Designing an antibody Fv against an HTH arsR-type domain-containing protein

The site on this HTH arsR-type domain-containing protein posed a problem of mixed chemistry. Several arginines and a lysine lay among glutamates, glutamines and a loop phenylalanine, spread over helices, strands and loops. Covering such a surface takes water away from charged groups, a cost that a binder generally has to repay with salt bridges, hydrogen bonds and close packing.

Target sequence: MLETFEIVARAVADPTRVRLLKLLERGELCVCQITTVLDLAPATVSKHLGTLKGAGLVQQRRDGKWVYYRLAERAFNPYARAFLDLVAGALDDDPTLRDDARVLAEVTATPLAEVCARGRAALNREACVPLACSRTGLHSSTEGERP

Starting Fv: VH: QVQLQQSGAELVKPGASVKLSCKASGYSSTSRYFYWVKQRPGQGLEWIGEINTNNGKTNFNEKFKSKATLTVDKSSSTAYMQLSSLTSEDSAVYYCTRVEEYFYWGQGTLVTVSA VL: DIQMTQSPASLSVSVGETVTITCRASENISYFLAWYQQKQGKSPQLLVYAASNLLDGVPSRFSGSGSGTQYSLKINSLQSEDFGSYYCQHDYDIDFTFGGGTKLEIK

This is the structural model for those sequences.
Amino acid sequence: MLETFEIVARAVADPTRVRLLKLLERGELCVCQITTVLDLAPATVSKHLGTLKGAGLVQQRRDGKWVYYRLAERAFNPYARAFLDLVAGALDDDPTLRDDARVLAEVTATPLAEVCARGRAALNREACVPLACSRTGLHSSTEGERP
Amino acid sequence: QVQLQQSGAELVKPGASVKLSCKASGYSSTSRYFYWVKQRPGQGLEWIGEINTNNGKTNFNEKFKSKATLTVDKSSSTAYMQLSSLTSEDSAVYYCTRVEEYFYWGQGTLVTVSA
Amino acid sequence: DIQMTQSPASLSVSVGETVTITCRASENISYFLAWYQQKQGKSPQLLVYAASNLLDGVPSRFSGSGSGTQYSLKINSLQSEDFGSYYCQHDYDIDFTFGGGTKLEIK
Repeated sequence: MLETFEIVARAVADPTRVRLLKLLERGELCVCQITTVLDLAPATVSKHLGTLKGAGLVQQRRDGKWVYYRLAERAFNPYARAFLDLVAGALDDDPTLRDDARVLAEVTATPLAEVCARGRAALNREACVPLACSRTGLHSSTEGERP
Repeated sequence: QVQLQQSGAELVKPGASVKLSCKASGYSSTSRYFYWVKQRPGQGLEWIGEINTNNGKTNFNEKFKSKATLTVDKSSSTAYMQLSSLTSEDSAVYYCTRVEEYFYWGQGTLVTVSA
Repeated sequence: DIQMTQSPASLSVSVGETVTITCRASENISYFLAWYQQKQGKSPQLLVYAASNLLDGVPSRFSGSGSGTQYSLKINSLQSEDFGSYYCQHDYDIDFTFGGGTKLEIK
């Protein structure tokens, strides 16, 4: 039991991994969507997801070439369940997590193929009608916003 | 405390469809999915798929994607699986499961496909 | 998906003997592995979770071990009520899978 506690505690003791757990509270996300919200290198995100998966905090699903993650629903490790419950009840007022939630709403409202192809650039669609812009990749003249 | 009550045995003809039910009762505040598992006589266990009780989204084992349709009635805490275009290969016991501290299993529903 | 290779497929043994059933995963599952016993006509019953944790009420003659890709269930001093089928299961990925099963018969 001591080893299983340590694995979970170490996995949760990282701000990026806490952000990941909070993102997944509403359901599964594709790795492209996660990478886009966090605005980190794909390899960095993959490493964090691997650590969370190995600790039993998230579960993976493959659908063709796309990879999805969600919060684990297994309770084999009672510490994993306890830490997930703690995170779910915490940090509601944190400015980083509130900004992550805002960006996530934009990401989930955007077609997945656009997010996976263009990342944050897919979110800067102010003046275009969706059909015309999504077909041609046109943007408004406005540069992308900084997080 | 979690209990999963499945519908009774079915005897059906090839080509027909059948709809199985699984009613959850007891405490399951952390559980968000119904899972379905197939077991042919003398054979192992296969994951069929899952349904999210909150939003109705499904994920399937590719083998069953065209065979099974999953639905859920939130108000009665009941999941349904419809199996279509039945053949003898579909004769099996079908289990529903949910997760709390571990997997809880229904009693299983025997489906027999007989000409 | 992750494939689980379980062996042996069947065993015929006497009461009082010690048996070991093994499962090999096609990739590392970080001890997210369960063992079930299934009596004929019944649903699977959990024995061991997280590779080595006995469920409350399971006799101490049962033990699970392993890590990475290699896992075992051991039954010491087999009792007559222990016959039936045994399955391993991983839930490391969402699309969880089972071993092919081991039928344990009393000689």

All structures and outcomes were computed rather than measured, with effects on binding inferred from how the modelled interfaces scored. HC and LC mark the binder's heavy and light chains, and residues are numbered sequentially along each chain. A script chose the changes, and each mutant was built on and compared with the baseline, the best design up to that point.

LC Y49M scored about level with the baseline. The framework tyrosine had rested against target F76, which the methionine hardly reached. Elsewhere, hydrogen bonds appeared from the HC E100 backbone to target R81 and from LC Y31 to target N77, and HC F103 met target R74. These may have offset the lost ring contact, but the change was not kept.

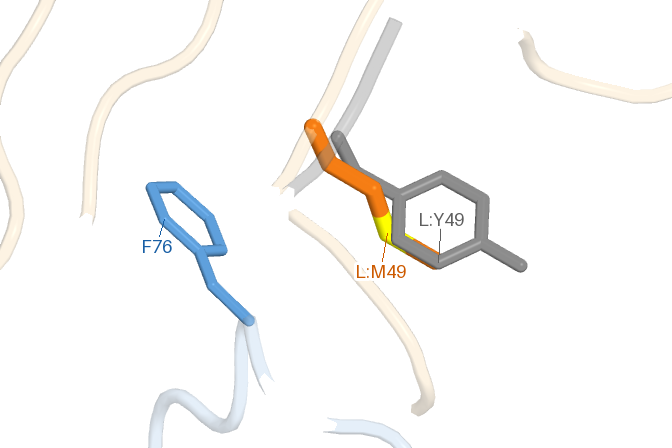
LC Y49M beside target F76, with the old side chain in gray, the new one in orange and the target in blue. Only one of the repeated predictions is pictured each time, with dashes for its possible hydrogen bonds; a bond that most other predictions lack is treated as absent in the text.

HC Y33T with LC D91N was predicted to destabilize the complex severely and was discarded. In CDR-H1, HC Y33 had packed against and hydrogen-bonded to target R70 and E73. In CDR-L3, LC D91 had formed a salt bridge with target R74 and backbone hydrogen bonds to target Q59 and R74. The mutant could not be placed reliably on the target, so the loss of the ring, the charge or both may have been responsible.

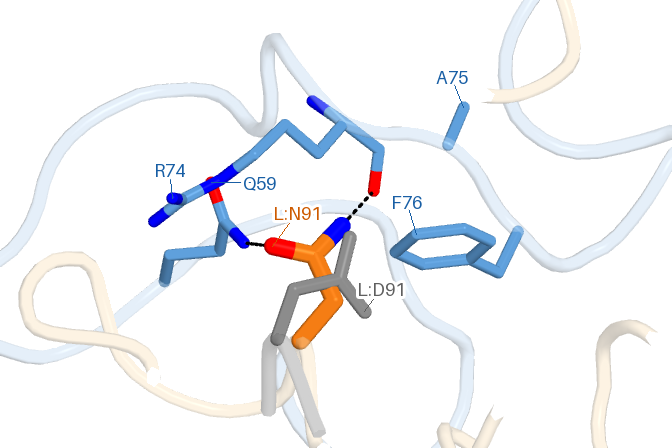
LC D91N with target Q59, R74, A75 and F76.

HC V99T, in CDR-H3, made no appreciable difference to the score and was left behind. Valine had packed against target E73, whereas the similarly sized threonine hydrogen-bonded to it and leaned on target R74. The new bond perhaps only repaid the cost of taking a hydroxyl out of water.

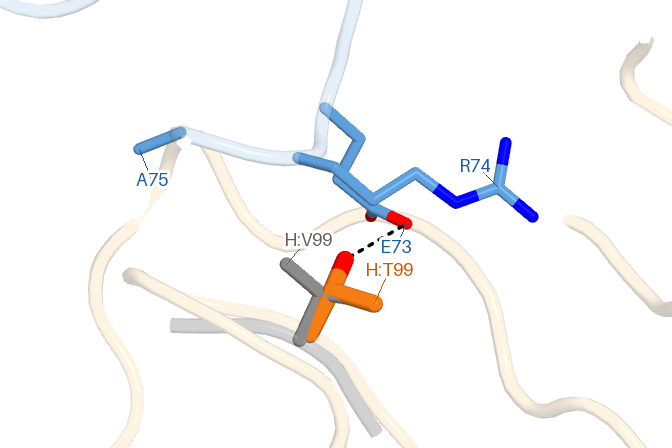
HC V99T with target E73, R74 and A75.

LC F32Q, in CDR-L1, left predicted stability much as it was. The phenylalanine had covered target G56 and R74. The glutamine lay against target F76 instead, which LC Y49 released, while HC Y35, HC F103 and the LC D93 backbone picked up contacts with target R74. Neighbors apparently made up for the missing ring, and the baseline stayed the same.

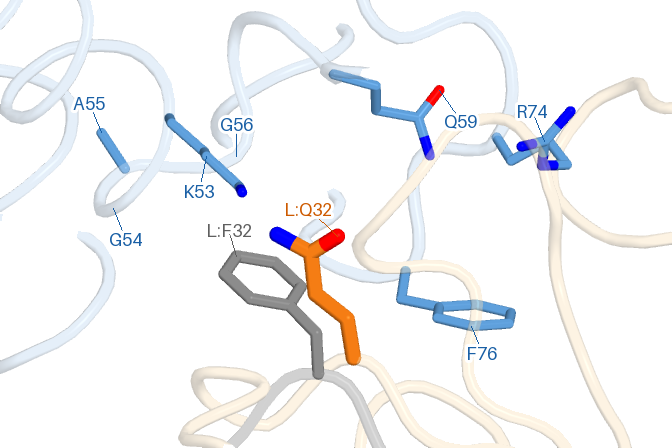
LC F32Q among target residues including G56, R74 and F76.

The mutant combining HC Y33L, HC N59Q, HC V99K and LC I94T scored far below the baseline and was dropped. Besides the tyrosine's hold on target R70 and E73, it put at risk the HC N59 hydrogen bond to target R61, the HC V99 contact with target E73, and the packing of LC I94 across target Q59, Q60, R61 and R70. No trustworthy arrangement emerged, and no single change could be blamed.

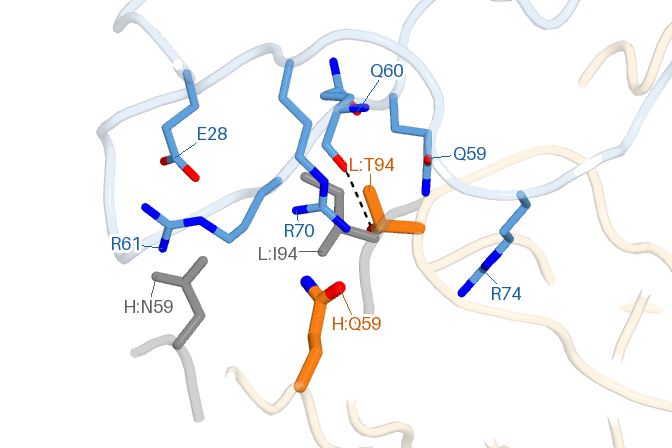
LC I94T and HC N59Q near target Q59, Q60, R61 and R70.

LC D93G, in CDR-L3, was predicted to destabilize the complex. The aspartate had made a salt bridge with target K53, while glycine only grazed target Q59, Q60 and R74. Losing the charge pair probably mattered, and glycine may also have loosened the loop. A new hydrogen bond from the HC E100 backbone to target R81 evidently did not compensate, and the aspartate was retained.

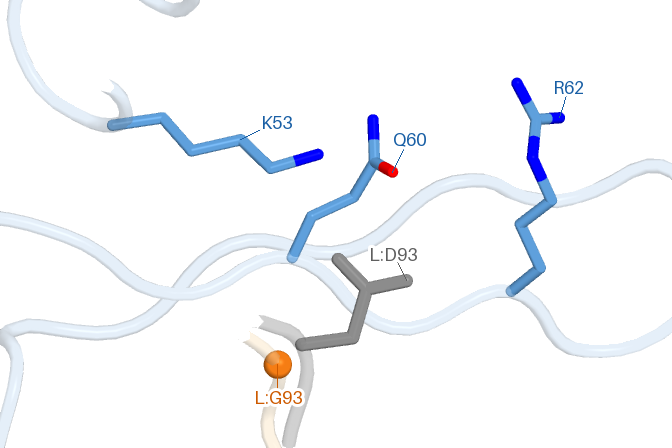
LC D93G with target K53, Q60 and R62.

With HC E101Q, the score was essentially unchanged. Glutamate and glutamine alike only brushed target A75 and F76, suggesting that this CDR-H3 charge contributed little. The change was not adopted.

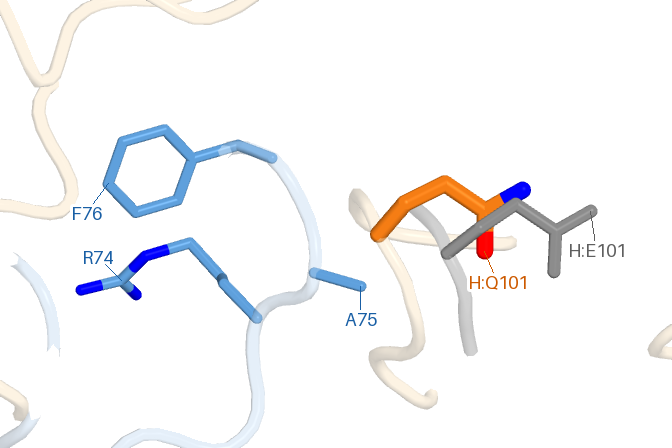
HC E101Q with target R74, A75 and F76.

LC N53W, in CDR-L2, scored on a par with the baseline and was not kept. The asparagine had no lasting contact, whereas tryptophan reached target M1 and P78. HC F103 also met target R74, and LC D91 gained a hydrogen bond to target Q59. The contacts did not explain why this larger footprint brought no benefit.

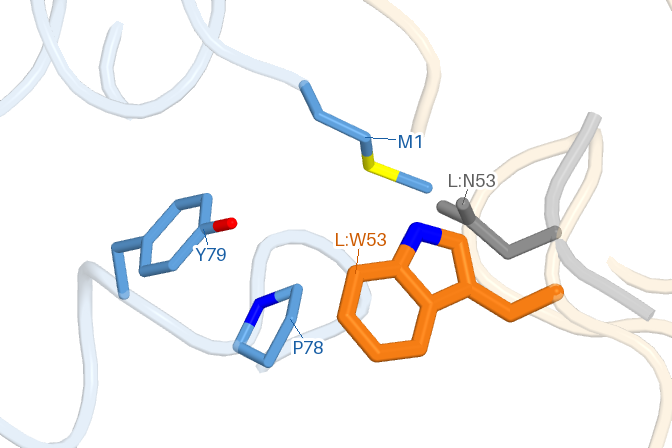
LC N53W with target M1, P78 and Y79.

Together, HC Y33Q, LC Y31F, LC F32W and LC D91E scored below the baseline. CDR-L1 spread further: LC F31 reached target T4 and I7, and LC W32 hydrogen-bonded to the target G54 backbone while packing against target A55, G56, F76 and N77. LC E91 preserved the salt bridge with target R74. However, HC Q33 kept only packing against target E73 and let go of target R70, and HC Y35 and HC V99 lost their contacts with target E73. The heavy-chain losses plausibly outweighed the light-chain gains, and the set was rejected.

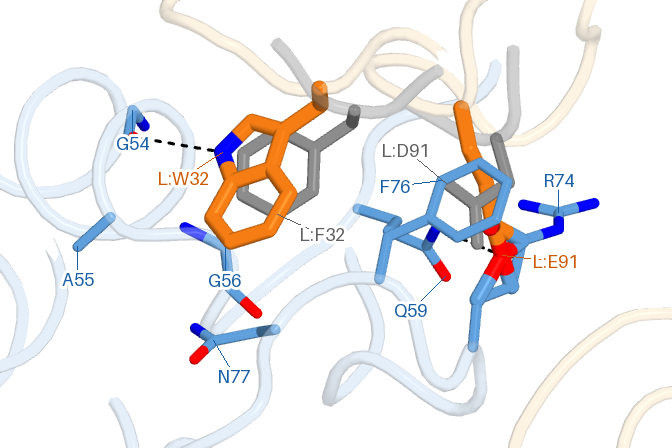
LC F32W and LC D91E near target G54, G56, R74 and F76.

Pairing HC Y33W with LC I94P was predicted to destabilize the complex greatly, so neither was kept. LC I94 had shared a main-chain hydrogen bond with target Q60, in a strand. Proline lacks an amide hydrogen and restricts the backbone, which could disrupt that pairing, and tryptophan may have been too bulky beside target R70 and E73. Without a dependable model of the mutant, both ideas remained conjecture.

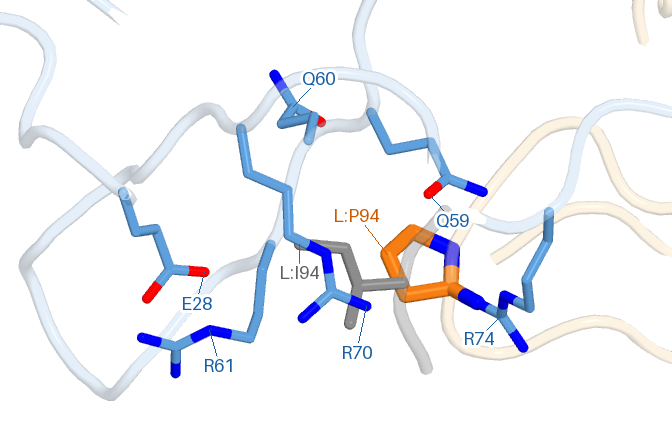
LC I94P near target Q59, Q60, R61 and R70.

HC N52D, in CDR-H2, scored above the baseline and was carried forward. Neither asparagine nor aspartate touched the target consistently, so direct contacts did not explain the gain. Longer-range attraction to the site's arginines or an effect on the loop's shape was possible.

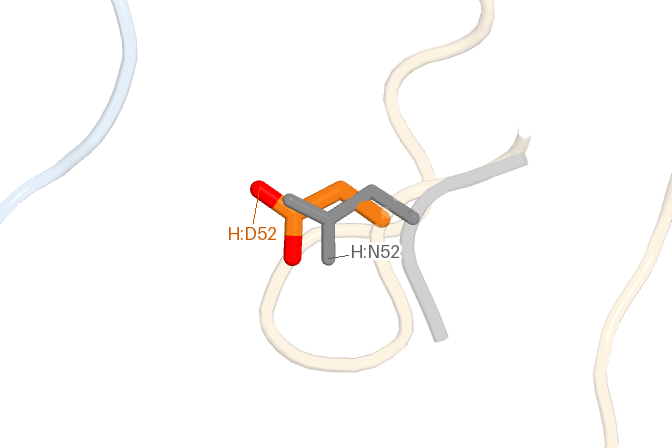
HC N52D, with no target residue near enough to be drawn.

HC T30R, in CDR-H1, was predicted to have little effect on stability and was not retained. The threonine had made no regular contact, and the arginine brought its positive charge close to that of target R81. Water and the flexibility of both side chains may have softened any repulsion.

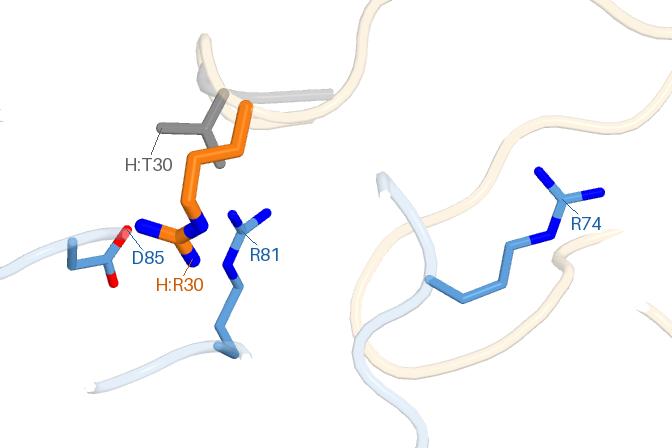
HC T30R with target R74, R81 and D85.

HC E100Q with HC Y102K, both in CDR-H3, was predicted to stabilize the complex, and both joined the baseline. HC residue 100 only skimmed target R74 before and after, but the lysine packed against target F76 where tyrosine had found no steady partner. HC E101 gained a main-chain hydrogen bond with target F76, LC L46 met the same residue, and HC F103 settled on target A75. Meanwhile, the HC Y33 backbone bond to target E73 and the LC D91 contact with target F76 disappeared. A closer fit around this target loop may explain the gain, since lysine's long chain can lie along an aromatic ring, but neither change was tested alone.

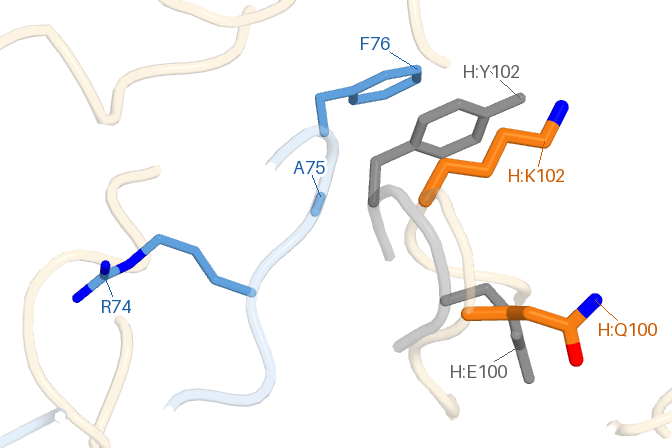
HC E100Q and HC Y102K with target R74, A75 and F76.

A mutant carrying HC Y33F, HC N59I, LC E27D and LC F32L scored below the baseline and was set aside. HC F33 packed against target R70 and E73. HC I59 still touched target R61 but could not make the hydrogen bonds that asparagine had made to target E28 and R61. The shorter LC D27 lost a salt bridge with target R62, and LC L32 lay on target G56 rather than R74. The binder also shifted, losing hydrogen bonds to target R26, R70 and F76. Added packing around target R74 and F76 seemingly could not replace these polar contacts.

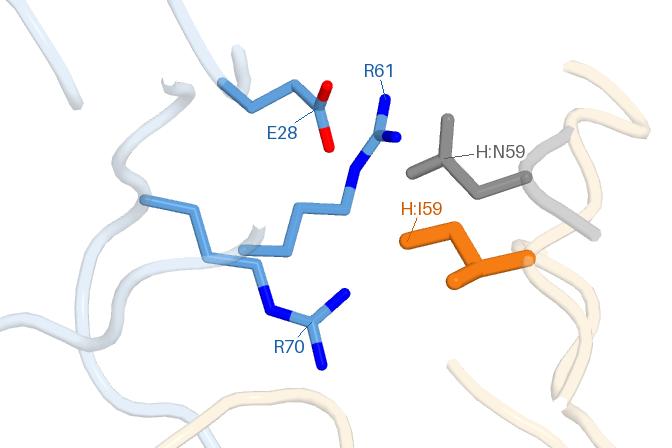
HC N59I with target E28, R61 and R70.

The combination of HC E101L, LC Y49L, LC D91W and LC Y92T scored far below the baseline and was discarded. The original residues had surrounded target R74, A75 and F76, with LC Y92 also resting on target K53. Putting a bulky tryptophan in place of the aspartate beside target R74 was a plausible cause, but the modelled complex was too uncertain to show new contacts, and the other changes may have contributed.

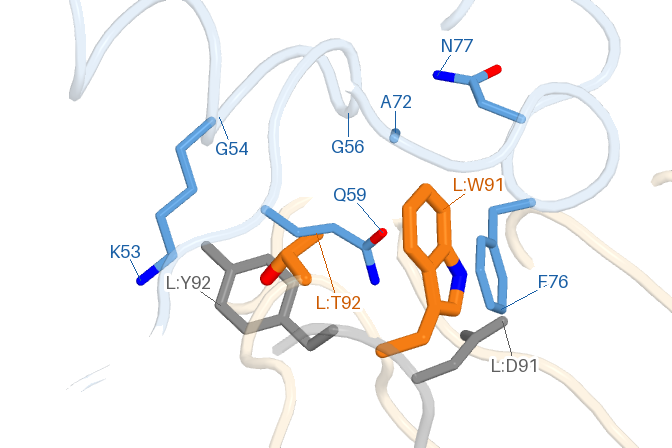
LC D91W and LC Y92T near target K53, Q59 and F76.

HC F103L, LC N53L, LC Y92M and LC D95P were together predicted to stabilize the complex and were all kept. HC L103 and LC M92 preserved their aromatic predecessors' packing against target A75 and K53, respectively, although LC residue 92 lost its backbone bond to target R74. LC L53 newly reached target M1. LC P95 made no steady contact where aspartate had grazed target Q60, but it may have stiffened CDR-L3. HC Y33 regained hydrogen bonds to target R70 and E73, while bonds to target A75 and F76 and the salt bridge with target R62 were lost. The gain could not be assigned to any one change.

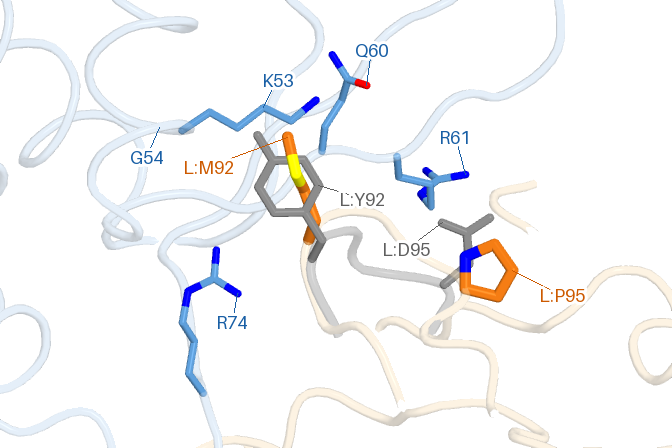
LC Y92M and LC D95P near target K53, Q60 and R74.

The best design overall carried HC N52D, E100Q, Y102K and F103L with LC N53L, Y92M and D95P. It scored far above the starting Fv, and its interface was predicted with confidence.

Final Fv: VH: QVQLQQSGAELVKPGASVKLSCKASGYSSTSRYFYWVKQRPGQGLEWIGEIDTNNGKTNFNEKFKSKATLTVDKSSSTAYMQLSSLTSEDSAVYYCTRVQEKLYWGQGTLVTVSA VL: DIQMTQSPASLSVSVGETVTITCRASENISYFLAWYQQKQGKSPQLLVYAASLLLDGVPSRFSGSGSGTQYSLKINSLQSEDFGSYYCQHDMDIPFTFGGGTKLEIK

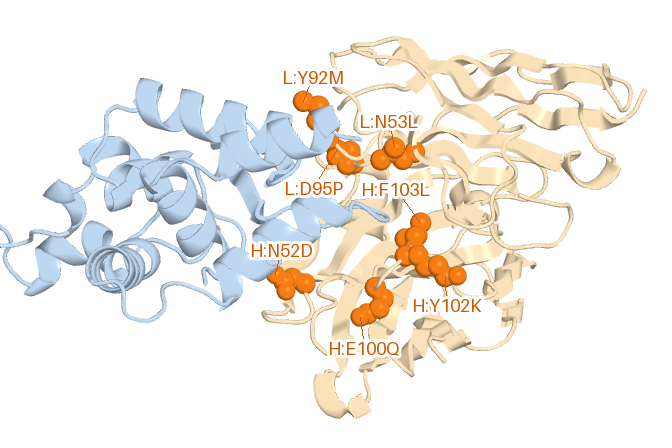
The whole final complex, with the target in pale blue, the binder in pale orange and side chains that differ from the start as orange spheres.

The predictions favored a binder that met the target's basic residues with well-placed acids: HC E50 at target R70, LC D91 at target R74 and LC D93 at target K53. Only the last was probed by a lone change. Placement seemed to matter more than net charge, since one improvement made the binder more negative and another made it more positive. The favored design also kept tyrosine at HC 33 against target R70 and E73, a hydrogen-bonding asparagine at HC 59 against target R61, and isoleucine at LC 94 with its backbone paired to target Q60. HC R32 and HC Y35 added hydrogen bonds to the target R26 backbone and target E73, respectively.

Around this polar center, the models favored nonpolar packing, with LC Y49 and LC L55 on target F76, HC L103 on target A75 and LC M92 on target K53. Aromatic rings appeared replaceable at LC 32, LC 49, LC 92 and HC 103, and extra contact alone did not ensure a gain. The predictions argued against glycine at LC 93 and, more tentatively, against replacing HC Y33, HC N59, LC D91 or LC I94: every mutant that altered one of those positions scored below its baseline, though always alongside other changes.